User: The target is a neutral zinc metallopeptidase from Alphaproteobacteria: MARKIANAPSTAEMEAMARTALDRLPGRFTAQMGEIVLLVEEWPDKALLEGFGIENPLGLTGVYEGLPLTERSIEHSGTMPDRIRLFRRPILDEWAERGNETLEHLVAHVVIHEVGHHFGLSDEDMHALEDMAG

The starting design is a 67-residue minibinder: QNYTPEEIQIKIIILLDAFEDYGLEAKSNPEDKKVYREIRDKFFNAPEKLTQEDYERLNRAYLRATQ

Structure prediction before any mutation:
Amino acid sequence: MARKIANAPSTAEMEAMARTALDRLPGRFTAQMGEIVLLVEEWPDKALLEGFGIENPLGLTGVYEGLPLTERSIEHSGTMPDRIRLFRRPILDEWAERGNETLEHLVAHVVIHEVGHHFGLSDEDMHALEDMAG
Amino acid sequence: QNYTPEEIQIKIIILLDAFEDYGLEAKSNPEDKKVYREIRDKFFNAPEKLTQEDYERLNRAYLRATQ
Repeated sequence: MARKIANAPSTAEMEAMARTALDRLPGRFTAQMGEIVLLVEEWPDKALLEGFGIENPLGLTGVYEGLPLTERSIEHSGTMPDRIRLFRRPILDEWAERGNETLEHLVAHVVIHEVGHHFGLSDEDMHALEDMAG
Repeated sequence: QNYTPEEIQIKIIILLDAFEDYGLEAKSNPEDKKVYREIRDKFFNAPEKLTQEDYERLNRAYLRATQ
């Protein structure tokens, strides 16, 4: 089932695109994030979809997992790092649907969207960050 | 919305993969099972012959199975 998908950018290539997007975030955001583990997975798992109330797996391109800023403290220093999980098959489906955007640009927008929602950014701030990604 | 032949193949293989990874065939009505099997077989035997209509039929079966 994977021959055509095997010719698309690999999970490692998509991870590199996501890392580039993270590195371009303004320092005020990265200073609050600490170390981020990036994971590129093929599909969201069923438990994650159920938790979001999502019926269509293609509707979930990524998720940010970590403690909200209000719950962080010095006692939590050295706990599990925050994670950004990207779902390769949903991202590729959206890329094919759009037809007029580079995969790199789409991956950057997914990363920015997850970071912004996790930190509670306004729609205006989200748009500013997305514009910086290109 | 009309996709290019390459886009059609990408979207179809992703849907076929979803049917396997989420067990959607078992959840599908008999007509949708036949659509899945027909398009799966066409993908393996002659992927260059996949059409926009093939994608649309498979996508409808997929959406019903995920509900």

How does it sit on the target?

Advisor: Its first helix supplies most of the interface. Binder I14 lies against target I5, W43, L92 and D93, while binder A18, D21 and Y22 gather around that same tryptophan. Binder K11 forms salt bridges with target D93 and E97, and binder D17 with target R89. The second helix meets the target's N-terminus, and the third reaches target N56, P57 and L58. All structures and binding outcomes here are computational estimates, not measurements.

User: What does Q1K do at the binder's N-terminus?

Advisor: Predicted affinity rises sharply. The glutamine hydrogen-bonds to the backbone of target E97, whereas the lysine rests against that residue. A positive charge plausibly suits this acidic neighbor, although no salt bridge appears. This mutant becomes the baseline, the design that mutations are made on and compared with.

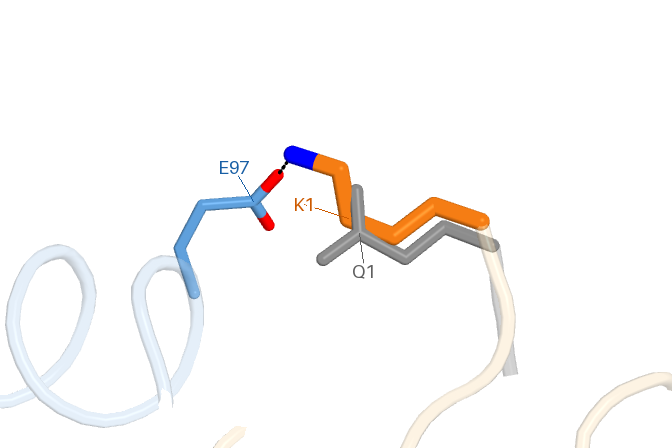
Q1K beside target E97, with the old side chain gray, the new one orange and target residues blue. Here and below, any dashes link polar atoms that lie close in one sampled model; the text goes by what most predictions agree on, which may be fewer bonds.

User: And I13E, in the first helix?

Advisor: The mutant ranks better, so E13 joins the baseline. The glutamate keeps isoleucine's contact with target I5, adds a salt bridge to target R3, and hydrogen-bonds to the backbone of target K4 and I5. It seems to use polar partners that a hydrocarbon cannot.

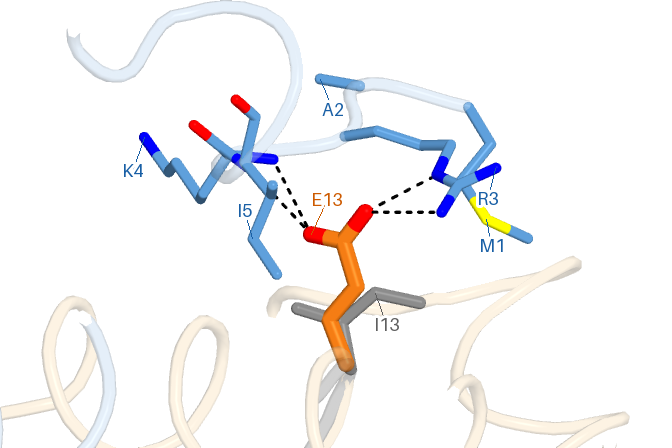
I13E with target residues M1 through I5.

User: What about Y62W, in the third helix?

Advisor: Predicted affinity falls steeply, and Y62 stays. The tyrosine hydrogen-bonds to target N56 and lies against both it and target L58. With tryptophan, the binder cannot be placed reliably, so poor fit of the larger ring is only a guess.

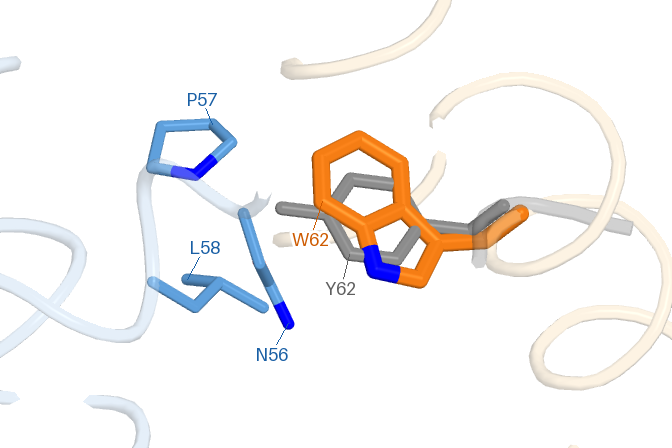
Y62W with target N56, P57 and L58.

User: How does A18L fare?

Advisor: It is a far poorer predicted binder and is dropped. Leucine touches target W43 as alanine does, but the binder shifts. Despite some new contacts elsewhere, binder D21 and Y22 both lose hold of that tryptophan, suggesting that the extra bulk pushes them away.

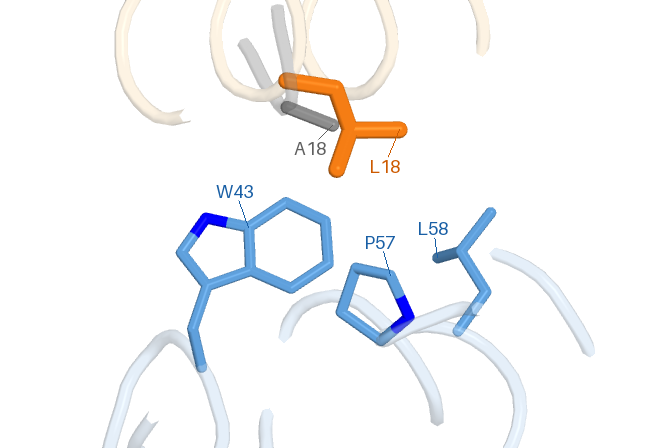
A18L near target W43, P57 and L58.

User: What happens with K11M?

Advisor: Predicted affinity decreases, so the baseline keeps K11. Methionine reaches target A96 and E97, but the lysine's salt bridges to target D93 and E97 are gone. A long side chain without the charge appears insufficient at this acidic patch.

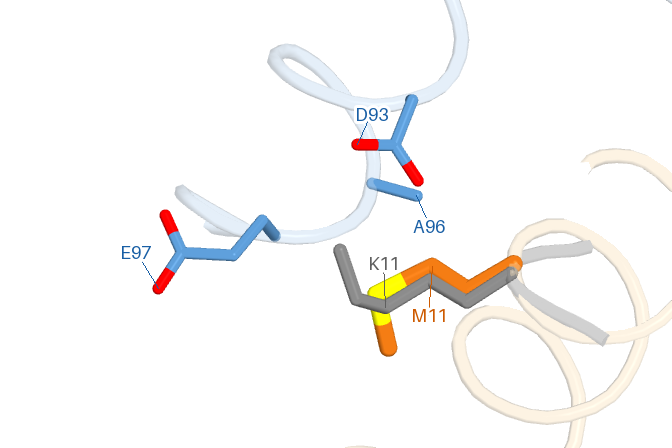
K11M with target D93, A96 and E97.

User: And I14S?

Advisor: The ranking hardly moves, and I14 stays. Serine gives up isoleucine's contacts with target I5, W43, L58, L92 and D93 and instead hydrogen-bonds to target R89. Binder E13 gains a salt bridge to that arginine, while binder D17 comes near the like-charged target E42. The gains and losses may cancel.

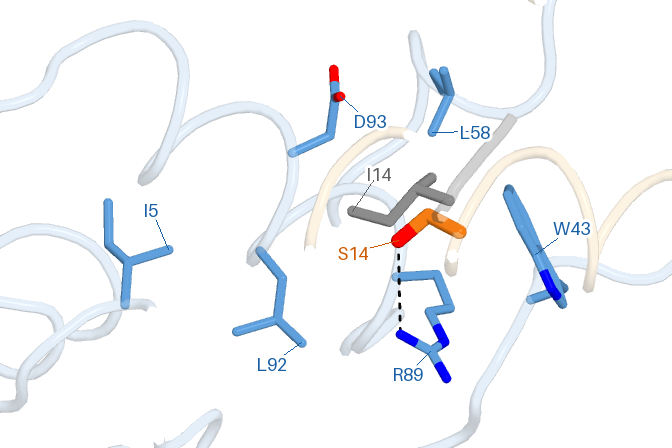
I14S among target I5, W43, L58, R89, L92 and D93.

User: What does shortening the glutamate with E13D do?

Advisor: Predicted affinity is about the same, and E13 is retained. Aspartate still touches target I5 but loses the backbone hydrogen bonds and the salt bridge to target R3. A new hydrogen bond from binder D17 to target W43 may compensate.

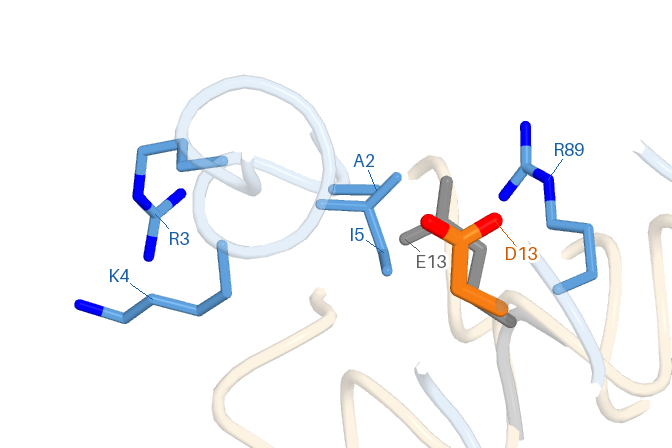
E13D with target A2 through I5 and R89.

User: How about T66Y, near the end of the third helix?

Advisor: This mutant is far inferior by the score and is set aside. Threonine touches target P57, and tyrosine touches target E55 as well. The contacts do not explain the drop, though a large ring may be awkward here.

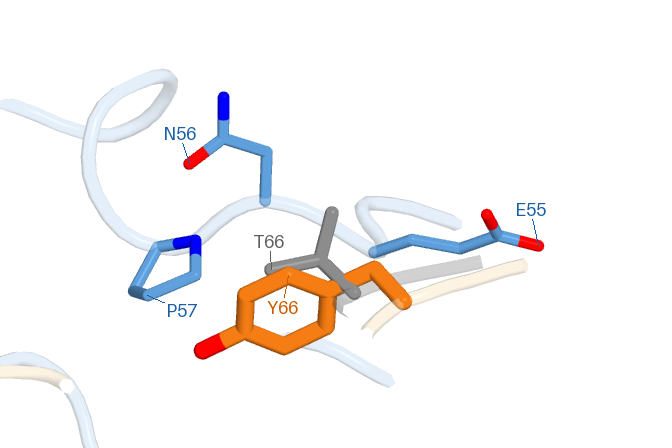
T66Y beside target E55, N56 and P57.

User: And F44L, in the second helix?

Advisor: It ranks level with the baseline, which keeps F44. Both side chains lie against target M1, so that contact does not seem to need an aromatic ring.

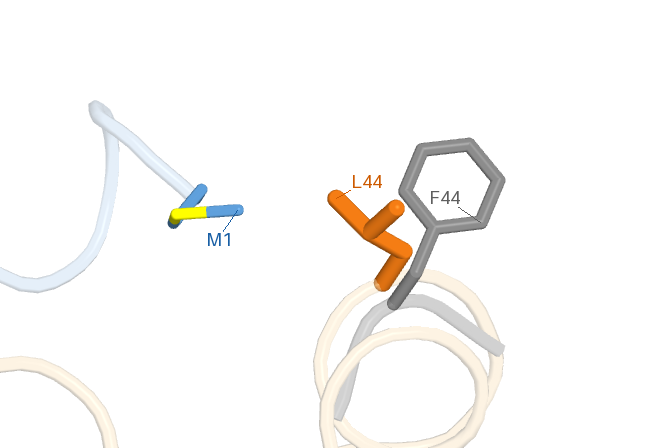
F44L beside target M1.

User: What does Y62R do?

Advisor: Predicted affinity decreases greatly, and the mutation is not kept. Arginine preserves the hydrogen bond to target N56 but loses the tyrosine's packing against target N56 and L58. That points to the ring's fit as the more valuable feature.

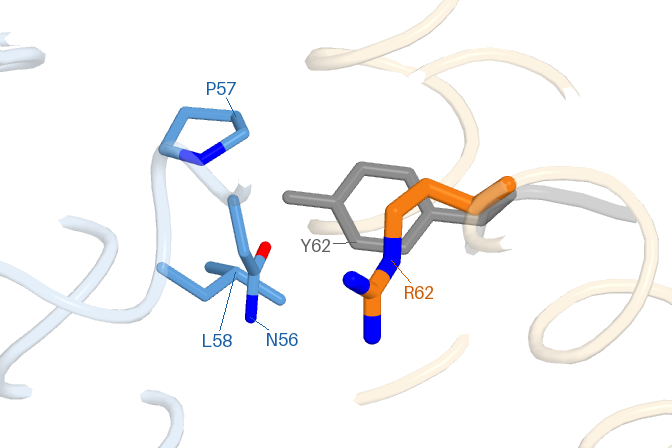
Y62R near target N56, P57 and L58.

User: What about Q67N, at the binder's C-terminus?

Advisor: It ranks worse, so Q67 remains. Asparagine is the same amide on a shorter stem, and either residue only grazes target E55. The contacts offer no clear reason for the loss.

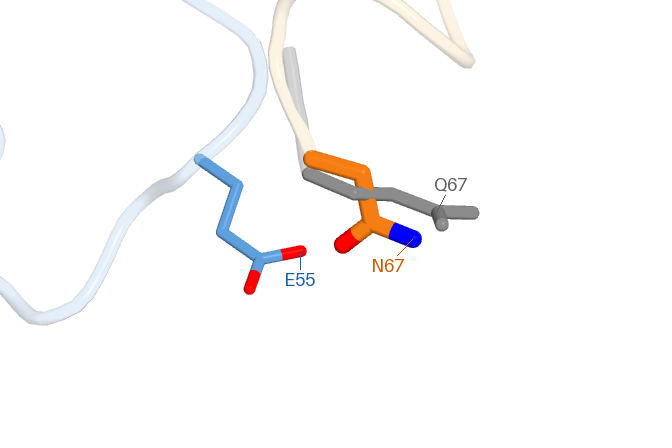
Q67N near target E55.

User: How does A18S compare?

Advisor: Predicted affinity falls a long way, and A18 stays. Serine sits against target W43 just as alanine does, but its hydroxyl may be costly to bury against the ring. Together with A18L, this suggests the position needs to be both small and nonpolar.

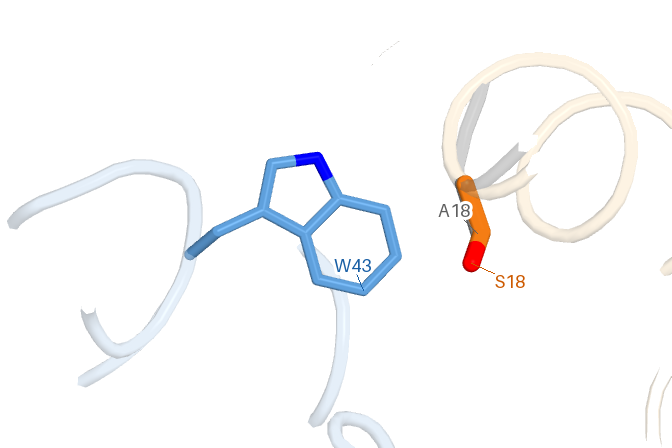
A18S beside target W43.

User: And K1Y?

Advisor: The mutant ranks far worse, so K1 is kept. Lysine rests on target E97, whereas tyrosine finds no lasting partner. Binder Y3 also loses its hydrogen bond to target E97, and binder K11 its contact with target A96. The lysine may help settle this whole end of the binder.

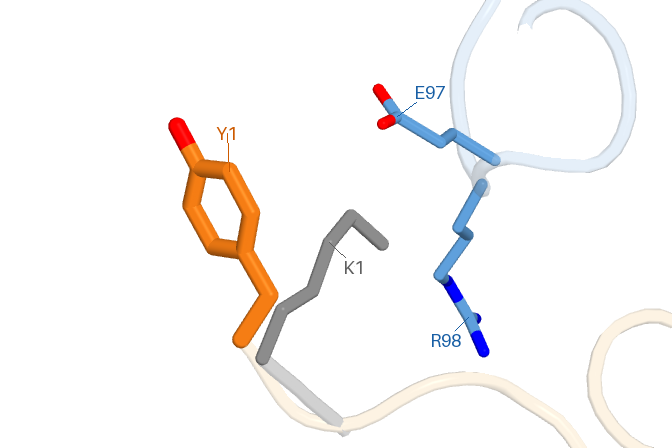
K1Y with target E97 and R98.

User: What does reversing a charge with D21K do?

Advisor: Predicted affinity increases, and K21 enters the baseline. Lysine gives up the aspartate's hydrogen bond to target W43 but still lies against the ring, while binder D17 now touches that tryptophan and hydrogen-bonds to it. Lysine's long, positively tipped chain may suit the aromatic surface, and removing a neighboring negative charge may help D17 settle.

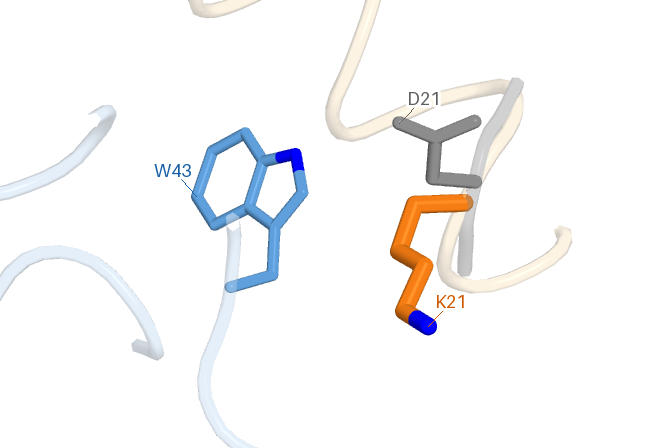
D21K beside target W43.

User: What about F44R?

Advisor: Predicted affinity holds steady, and the mutation is not adopted. In this baseline, binder F44 has no persistent contact with the target, and arginine makes none either. That probably explains why such different chemistry is tolerated.

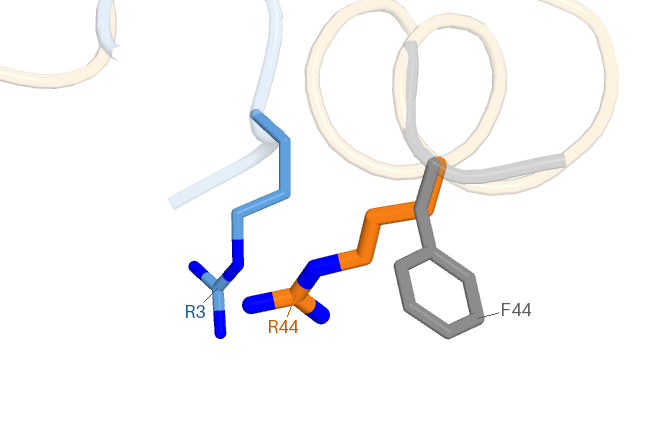
F44R with target R3.

User: And its neighbor, N45R?

Advisor: The mutant is comparable by the score, so N45 stays. Neither side chain engages the target consistently. Binder P47 picks up a contact with target A2, without evident benefit.

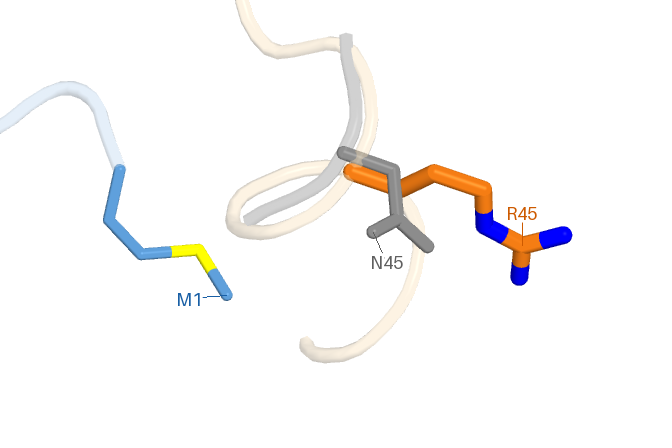
N45R with target M1.

User: What happens when Y22F removes a hydroxyl?

Advisor: It ranks about the same, and Y22 remains. Phenylalanine loses the hydrogen bond to the backbone of target P44 but still nestles among target W43, K46, L49 and P57. Binder D17 also stops packing against target W43. The ring seems to supply most of what position 22 contributes.

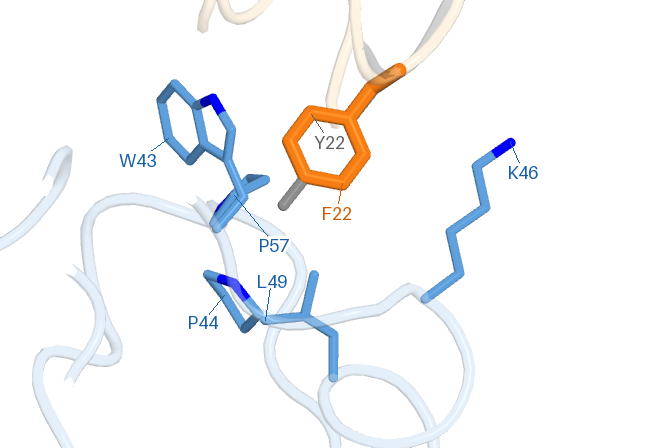
Y22F among target W43, P44, K46, L49 and P57.

User: And Y62F?

Advisor: Predicted affinity is essentially unchanged, and the baseline keeps Y62. Phenylalanine lacks the hydrogen bond to target N56 but lies against target N56, P57 and L58. Given the large losses with arginine and tryptophan, a six-membered aromatic ring appears to matter more than the hydrogen bond.

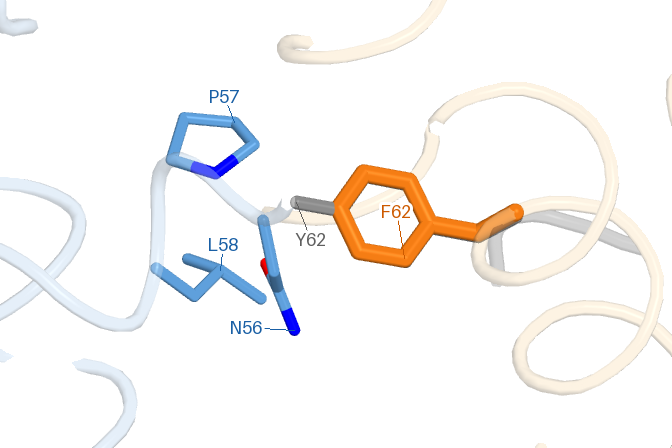
Y62F beside target N56, P57 and L58.

User: Which design ranks best overall?

Advisor: Q1K+I13E+D21K, a far better predicted binder than the start, with a confidently modelled interface: KNYTPEEIQIKIEILLDAFEKYGLEAKSNPEDKKVYREIRDKFFNAPEKLTQEDYERLNRAYLRATQ

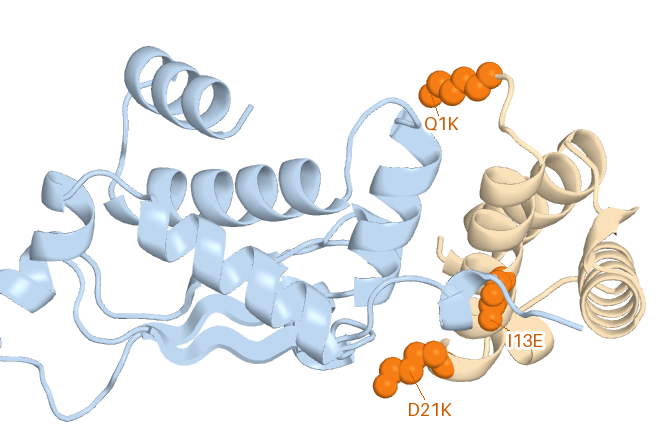
The whole complex, with the target pale blue, the binder pale orange and the Q1K+I13E+D21K side chains as orange spheres.

User: What does this target want from a binder?

Advisor: The predictions favor lysines at binder positions 1 and 11, facing the acidic patch formed by target D93 and E97. They also favor an acidic residue at binder position 13, beside the target's N-terminus, where glutamate and aspartate do about equally well.

Around target W43, the preferred binder has alanine at 18, lysine rather than aspartate at 21, and tyrosine or phenylalanine at 22. Its D17 links target W43 and R89, although no mutant tests that residue. At binder position 62, tyrosine or phenylalanine suits the surface at target N56 and L58. Binder positions 14, 44 and 45 tolerate the substitutions tried without gaining from them.

The changes to avoid in the binder, by these predictions, are added bulk or polarity at 18, tryptophan or arginine at 62, tyrosine at 1 or 66 and, less severely, methionine at 11 or asparagine at 67.